# Mutating a nanobody against ribosomal protein bS20

The target was bS20, a protein of the small ribosomal subunit of Bartonella quintana. Its site was a mostly helical surface where basic side chains flank a hydrophobic patch.

Target sequence: MANTPSAQKAVRKVAARTQINRARRSRVRAFMRKFYDALAGGDKVSAEVAFKNFEPEIMRAVSKGVFHKNTAARKVSRLAKRLKALSV

Starting nanobody: QVQLQESGGGLVQPGGSLRLSCAASGFTFDDVSDSWVRQAPGEGREWVSSIRTDDGSRYYADSVKGRFTIARDNVKNTLYLLMDSLKSDDTAVYYCARFDLDSIDISWGQGTQVTVSS

Predicted complex (target, then binder):
């Protein structure tokens, strides 16, 4: 099955995309970590900054197929709710 | 569902040392951030330190940097906070927390009291 030239090309393409997608997923998670560290300490200024960095990053990941649209919407909604709980 | 339990709190004199532990029941996940957070009487919460499970990166609040060390034993699924050069301002209930980066869930422990007094 994977011995045809077309199948071998497909395997190489999947492997390259998998590595790029792991990097994109890791970036999204780094912003989420920064948000939660700020949230846990009640630092809403830092949490707002982290959320503003997170939102475009996860939307980019959706456009590249790393996250399903509904999963991304859930993450954004949950983080926004937690941020709102800190705001006046 | 993860359950977190802190231990190791107590009464200690200024300049003393203490080691807090946080045992996690359940499976270890690749994508969690484990943290220590403290709350002094009549104060809001203060983030103290975090460790990322995937690369072991450690982060500290400026108020504890150089005095506290966060560590994690992945085999025992246990988070530690080594506290040196303790000051009265460190008196607080210390909580461990686990943030699941996939589900956006936070699990909190019940807290352990640390009192720094003469």
């Amino acid at each position: 099955m994977a011995n045809t030239p077309s199948a071998q090309k497909a395997v190489r393409k999947v492997a390259a995309r998998t590595q790029i997608n792991r990097a994109r997923r890791s970036r999204v998670r780094a912003f989420m970590r920064k948000f939660y560290d700020a949230l846990a300490g009640g630092d809403k200024v830092s949490a707002e900054v982290a959320f503003k960095n997170f939102e475009p990053e996860i939307m980019r990941a959706v456009s590249k197929g790393v996250f399903h649209k509904n999963t991304a919407a859930r993450k954004v909604s949950r983080l926004a709710k937690r941020l709102k709980a800190l705001s006046v | 569902q993860v359950q977190l339990q802190e231990s190791g709190g107590g009464l200690v004199q200024p300049g003393g040392s203490l080691r807090l532990s946080c045992a996690a029941s359940g499976f270890t996940f690749d994508d969690v951030s484990d943290s220590w957070v403290r709350q002094a009487p009549g104060e809001g919460r203060e983030w103290v330190s975090s460790i990322r499970t995937d690369d072991g990166s450690r982060y500290y609040a400026d108020s504890v940097k150089g005095r506290f060390t966060i560590a994690r034993d992945n085999v025992k699924n246990t988070l530690y906070l080594l506290m040196d050069s303790l000051k009265s301002d460190d008196t607080a209930v210390y909580y461990c927390a686990r943030f699941d980066l996939d589900s956006i869930d936070i699990s909190w422990g019940q807290g352990t009291q640390v009192t720094v007094s003469s």

All structures were computed, and each effect on binding reflects a calculated rating of the interface rather than a measurement. Residues are numbered sequentially along each chain, not by an antibody scheme.

In the starting design, the initial lead, CDR3 residues F99, I104 and I106 gathered around target Y36, while L101 lay against target R29 and M32. Binder D31 and D105 formed salt bridges with target R29 and R78, respectively. In CDR2, S50 hydrogen-bonded to target D37, and R52 and Y59 rested against target R33.

## Mutant 1

D31W, F99W and L101D were predicted to be damaging, and the current lead was kept. The mutant could not be placed reliably. Removing the acid paired with target R29, enlarging the ring beside target Y36 or bringing a charge near target M32 could each have contributed.

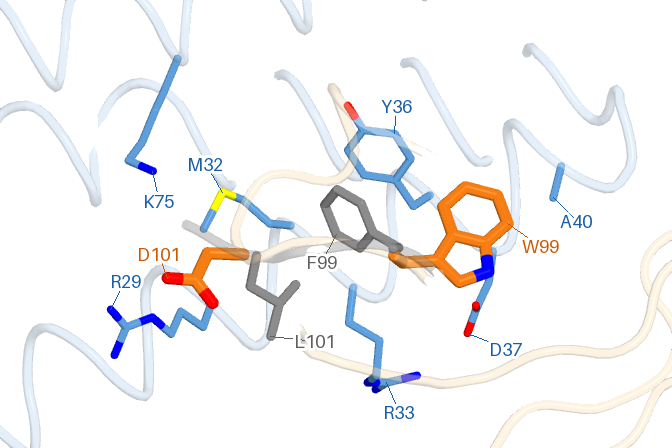
L101D and F99W, overlaid on the earlier pose near target R29, M32 and Y36, with old side chains gray, new ones orange and target residues blue. In every panel, a dashed line is a polar contact in that particular model; only those that persist from model to model count as bonds in the text.

## Mutant 2

With S50R, F99Q and I104L, the modelled interface rated about the same, and the current lead stayed. The nanobody sat differently, and none of the new residues touched the target consistently. Their predecessors had engaged target D37, Y36 and L79, so these contacts do not explain the neutral result.

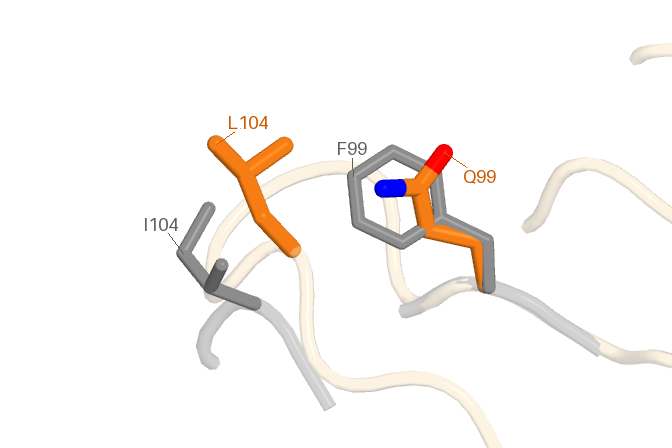
I104L and F99Q, with the old binder overlaid on the new pose and no target residue near enough to draw.

## Mutant 3

R52D, D54Q and I104V improved the modelled interface and were carried forward. Binder R52 had pressed its positive charge against target R33, whereas D52 formed a salt bridge with target R29, plausibly replacing repulsion with attraction. Binder Q54 also reached target R29. In CDR3, V104 retained isoleucine's packing partners, while its backbone hydrogen bond moved from target Y36 to R82. Framework W47 gained a hydrogen bond to target D37. No mutation could be credited alone.

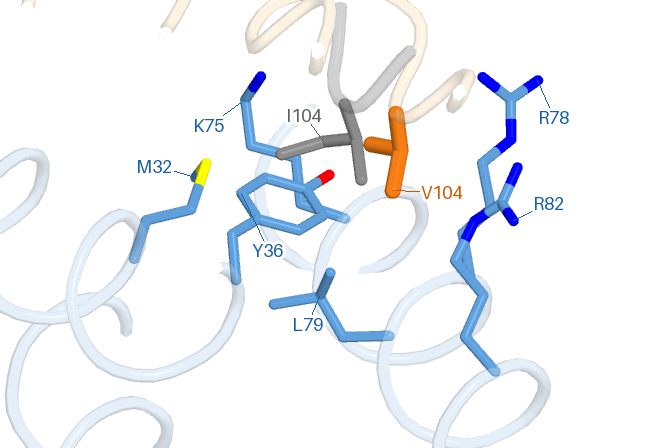
I104V among target Y36, K75, R78, L79 and R82.

## Mutant 4

After D52Y, D100L and S103Y, the modelled interface deteriorated, and the mutant was dropped. No dependable pose emerged. Tyrosine could not keep the salt bridge from binder D52 to target R29, and the bulkier CDR3 side chains may have disturbed the loop beside target Y36 and R78.

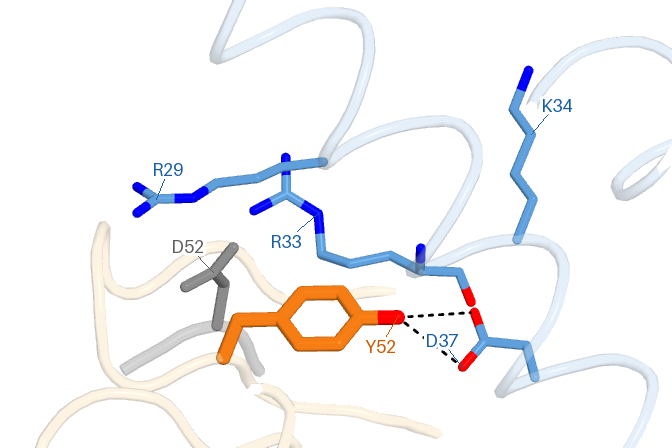
D52Y near target R29, R33 and D37.

## Mutant 5

S103T, V104I and I106V were predicted to be tolerated, without displacing the current lead. Binder T103 kept the backbone hydrogen bond to target R78, I104 reproduced valine's contacts, and the shorter V106 only grazed target Y36 and R82. This stretch apparently accepted conservative exchanges.

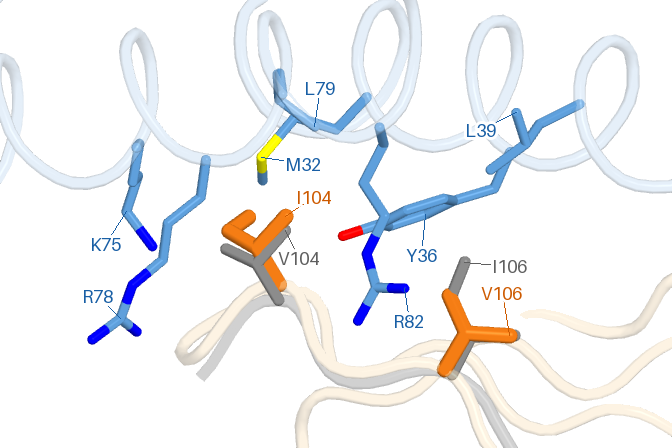
V104I and I106V beside target Y36, L79 and R82.

## Mutant 6

D52Q, Q54D and L101F were predicted to be advantageous, and this mutant became the current lead. The salt bridge to target R29 passed to binder D54, which also hydrogen-bonded to target S26, while binder Q52 bonded to target R33. Engaging both arginines may have helped. Binder F101 packed against target R29, M32 and R33, although binder positions 101 and 104 lost their packing with target Y36.

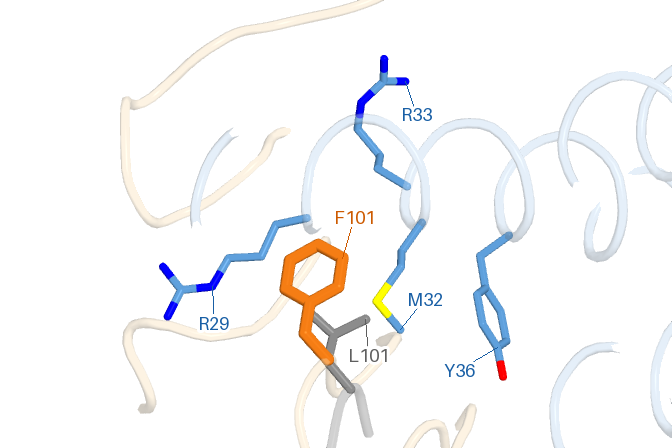
L101F near target R29, M32, R33 and Y36.

## Mutant 7

With Q52Y, F99I and F101S, the modelled interface improved, and all three mutations entered the current lead. Binder Y52 lay along target R33, hydrogen-bonding to its backbone and to target D37. Binder D54 and D55 formed salt bridges with that arginine, and binder S57 hydrogen-bonded to it.

In CDR3, I99 still touched target Y36, while S101 gave up phenylalanine's packing and made backbone hydrogen bonds with target Y36 and K75. Binder D31 lost its salt bridge, and framework R45 and W47 lost hydrogen bonds. Smaller CDR3 side chains may have let CDR2 settle around target R33. Tyrosine at 52 had also appeared in mutant 4, so its companions probably mattered.

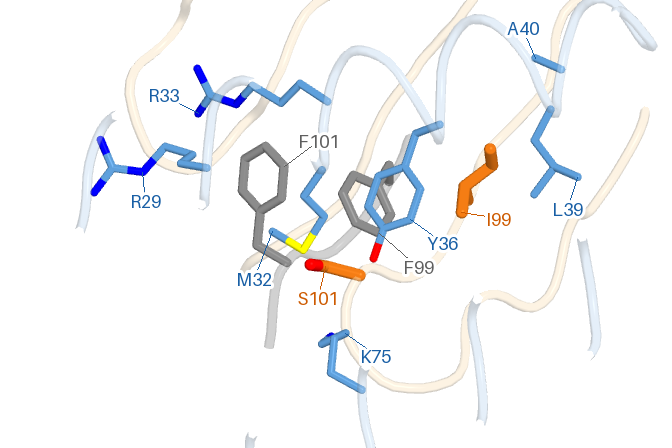
F101S and F99I near target M32, Y36 and K75.

## Mutant 8

D54W, I99V and S101M were predicted to be severely damaging and were discarded. The model found no trustworthy pose. Loss of the binder D54 charge beside target R33 was one possible cause, along with reshaped packing around target Y36.

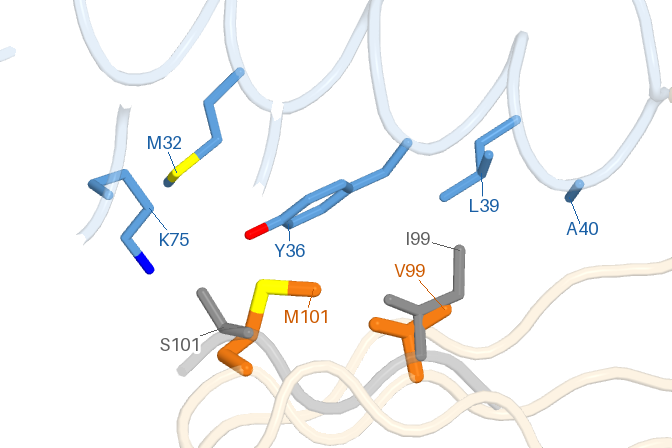
S101M and I99V, overlaid on the earlier pose near target M32, Y36 and K75.

## Mutant 9

Y52Q, D102W and I106E made the modelled interface deteriorate sharply, so the current lead stood. Placement was uncertain. The mutations removed the ring against target R33 and the acid paired with target R78, and put a charge where isoleucine had met target L39, all plausible costs.

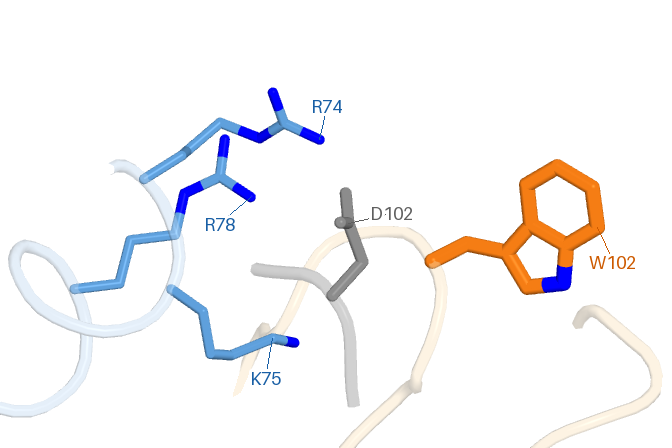
D102W, overlaid on the earlier pose near target R74, K75 and R78.

## Mutant 10

D55I, Y59R and D105W were predicted to be highly damaging and were not kept. Binder R59 gained a salt bridge to target D37, as did binder D54 to target R29. However, binder I55 and W105 lost hold of target R33 and R82, while binder Y52, S57 and D102 also lost polar contacts. The new pairings apparently could not replace that network.

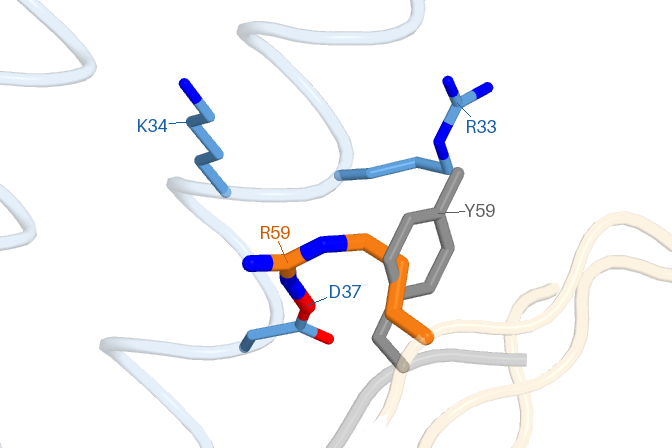
Y59R beside target R33, K34 and D37.

## Mutant 11

Following D54I, S57N and V104A, the modelled interface deteriorated, and the current lead remained. Neither new CDR2 residue engaged target R33, and binder A104 no longer reached target L79. Binder D102 gained a salt bridge to target K75 as binder S101 lost its backbone bond there. Weaker polar pairing and thinner hydrophobic packing may both have mattered.

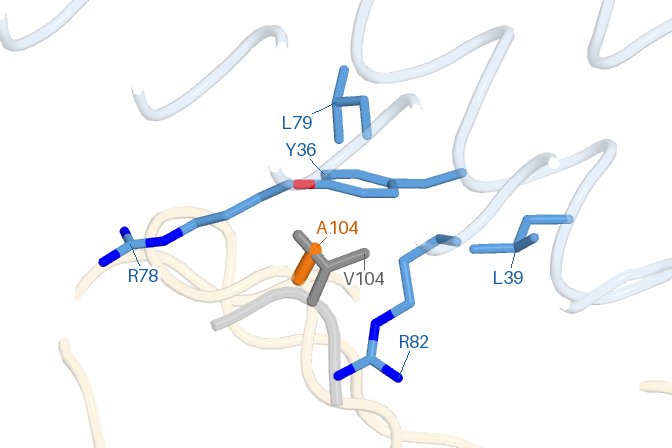
V104A near target Y36, L79 and R82.

## Mutant 12

F29S, V32Y and S101L left predicted binding essentially unchanged and were not adopted. Neither CDR1 position had a stable target contact before or after. Binder L101 preserved the backbone bonds to target Y36 and K75 and added packing on that tyrosine, while binder D55 gained a salt bridge to target R29. Serine itself therefore seemed dispensable at 101.

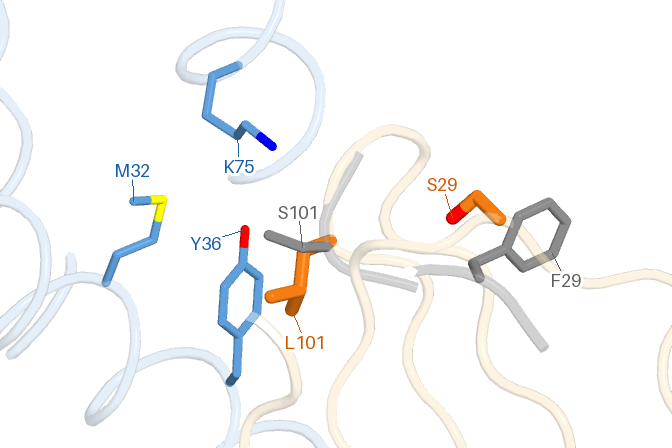
S101L and F29S, shown with target M32, Y36 and K75.

## Mutant 13

For S101V, D102Q and D105Y, the predicted damage was large, and the mutant was set aside. The nanobody shifted, leaving its V101 and Y105 merely brushing the region around target K34. Neutralizing binder D102 and D105 removed the salt bridges to target R78 and R82, which may have anchored CDR3.

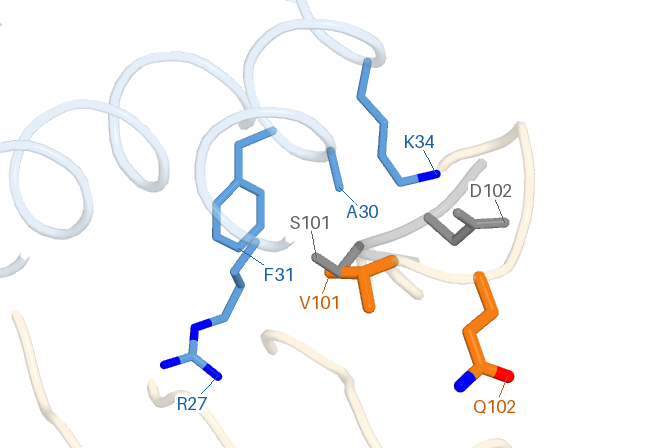
S101V and D102Q, with the old binder overlaid on the new pose near target R27, A30, F31 and K34.

## Mutant 14

S33I, I99M and S103W caused a steep deterioration of the modelled interface, leaving the current lead in place. No pose was convincing. Both binder serines had only skimmed the target, so their contacts explained little, though larger replacements may have lacked room.

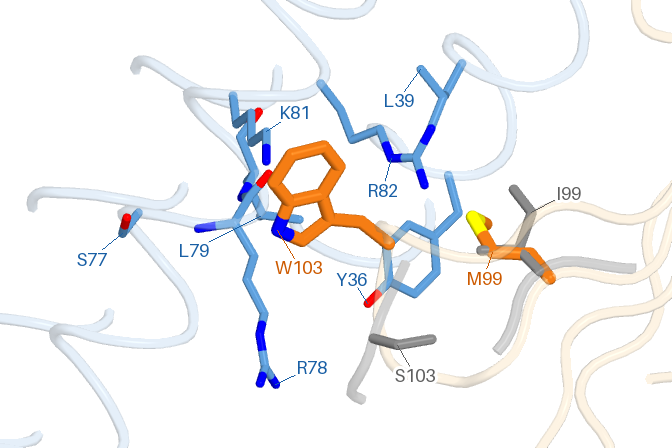
S103W and I99M, overlaid on the earlier pose near target Y36, R78 and R82.

## Mutant 15

S33Y, S35M and I99F were predicted to be strongly damaging and were rejected. The pose was unresolved. All three added bulk near target Y36 or A40, suggesting crowding, although earlier leads had accommodated phenylalanine at 99.

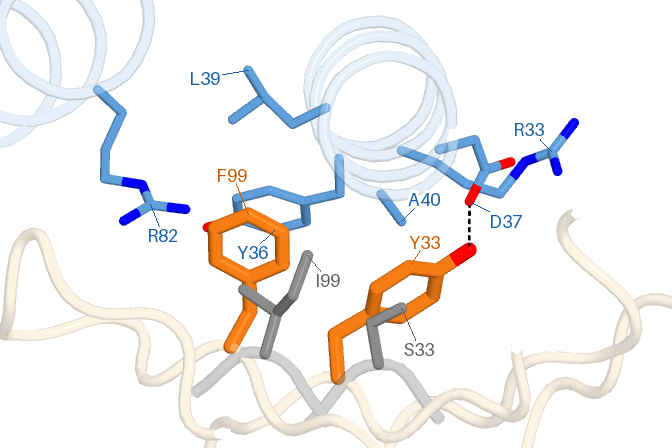
S33Y and I99F near target Y36, D37 and A40.

## Mutant 16

With D55I, D102N and V104I, the modelled interface deteriorated greatly, and the current lead was retained. No reliable arrangement was found. Isoleucine at 104 had been tolerated in mutant 5, making the lost charges opposite target R33 and R78 the likelier cause.

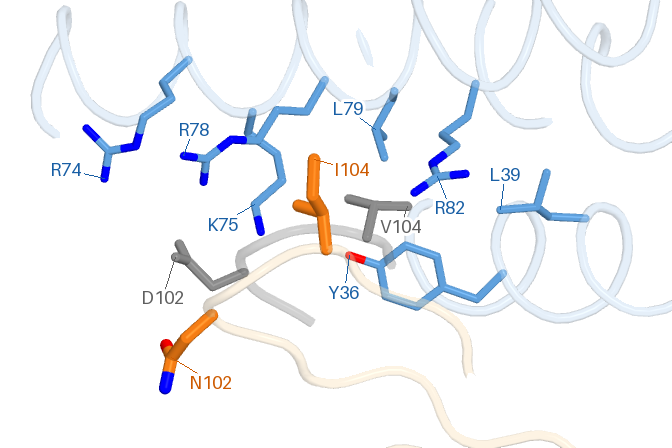
V104I and D102N, overlaid on the earlier pose near target Y36, R78 and L79.

## Mutant 17

D54M, I99R and D102G were predicted to be very damaging and were not carried forward. The mutant's position could not be established. It lacked acids that had paired with target R33 and R78 and brought an arginine toward an already basic surface, probably worsening the charge match.

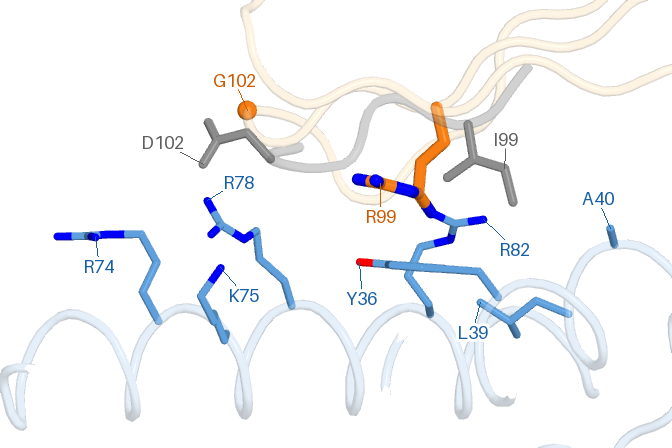
I99R and D102G near target Y36, K75 and R78.

## The final design and what the target favors

Mutant 7 was the best overall, differing from the start by R52Y, F99I, L101S and I104V. Its predicted binding was far better than the starting design's, with moderate confidence in the modelled interface.

Final sequence: QVQLQESGGGLVQPGGSLRLSCAASGFTFDDVSDSWVRQAPGEGREWVSSIYTDDGSRYYADSVKGRFTIARDNVKNTLYLLMDSLKSDDTAVYYCARIDSDSVDISWGQGTQVTVSS

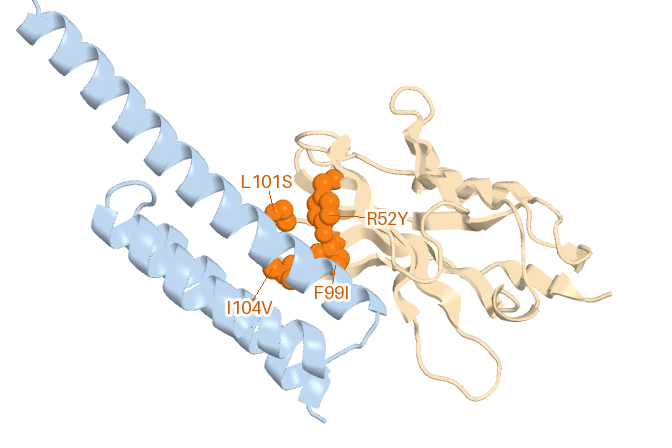
The final complex, with the target pale blue, the binder pale orange and side chains that differ from the start as orange spheres.

The predictions favored acids facing the target's arginines: binder D54 and D55 at target R33, and binder D102 and D105 at target R78 and R82. Target R33 was also met by side chains able to both pack and hydrogen-bond, binder Y52 and Y59, supported by binder S57. The hydroxyls of binder S50 and Y52 suited target D37.

The hydrophobic patch of target Y36, L39 and L79 was best matched by medium aliphatic residues at binder positions 99, 104 and 106, with framework V37 and W108 covering target A40. Binder position 101 bonded through its backbone and accepted serine or leucine.

The predictions disfavored combinations that stripped the final design's interface acids, charged its aliphatic positions, or put bulky residues at binder S33, S35 and S103. Because mutations were always tested together, each single-position preference remains an inference.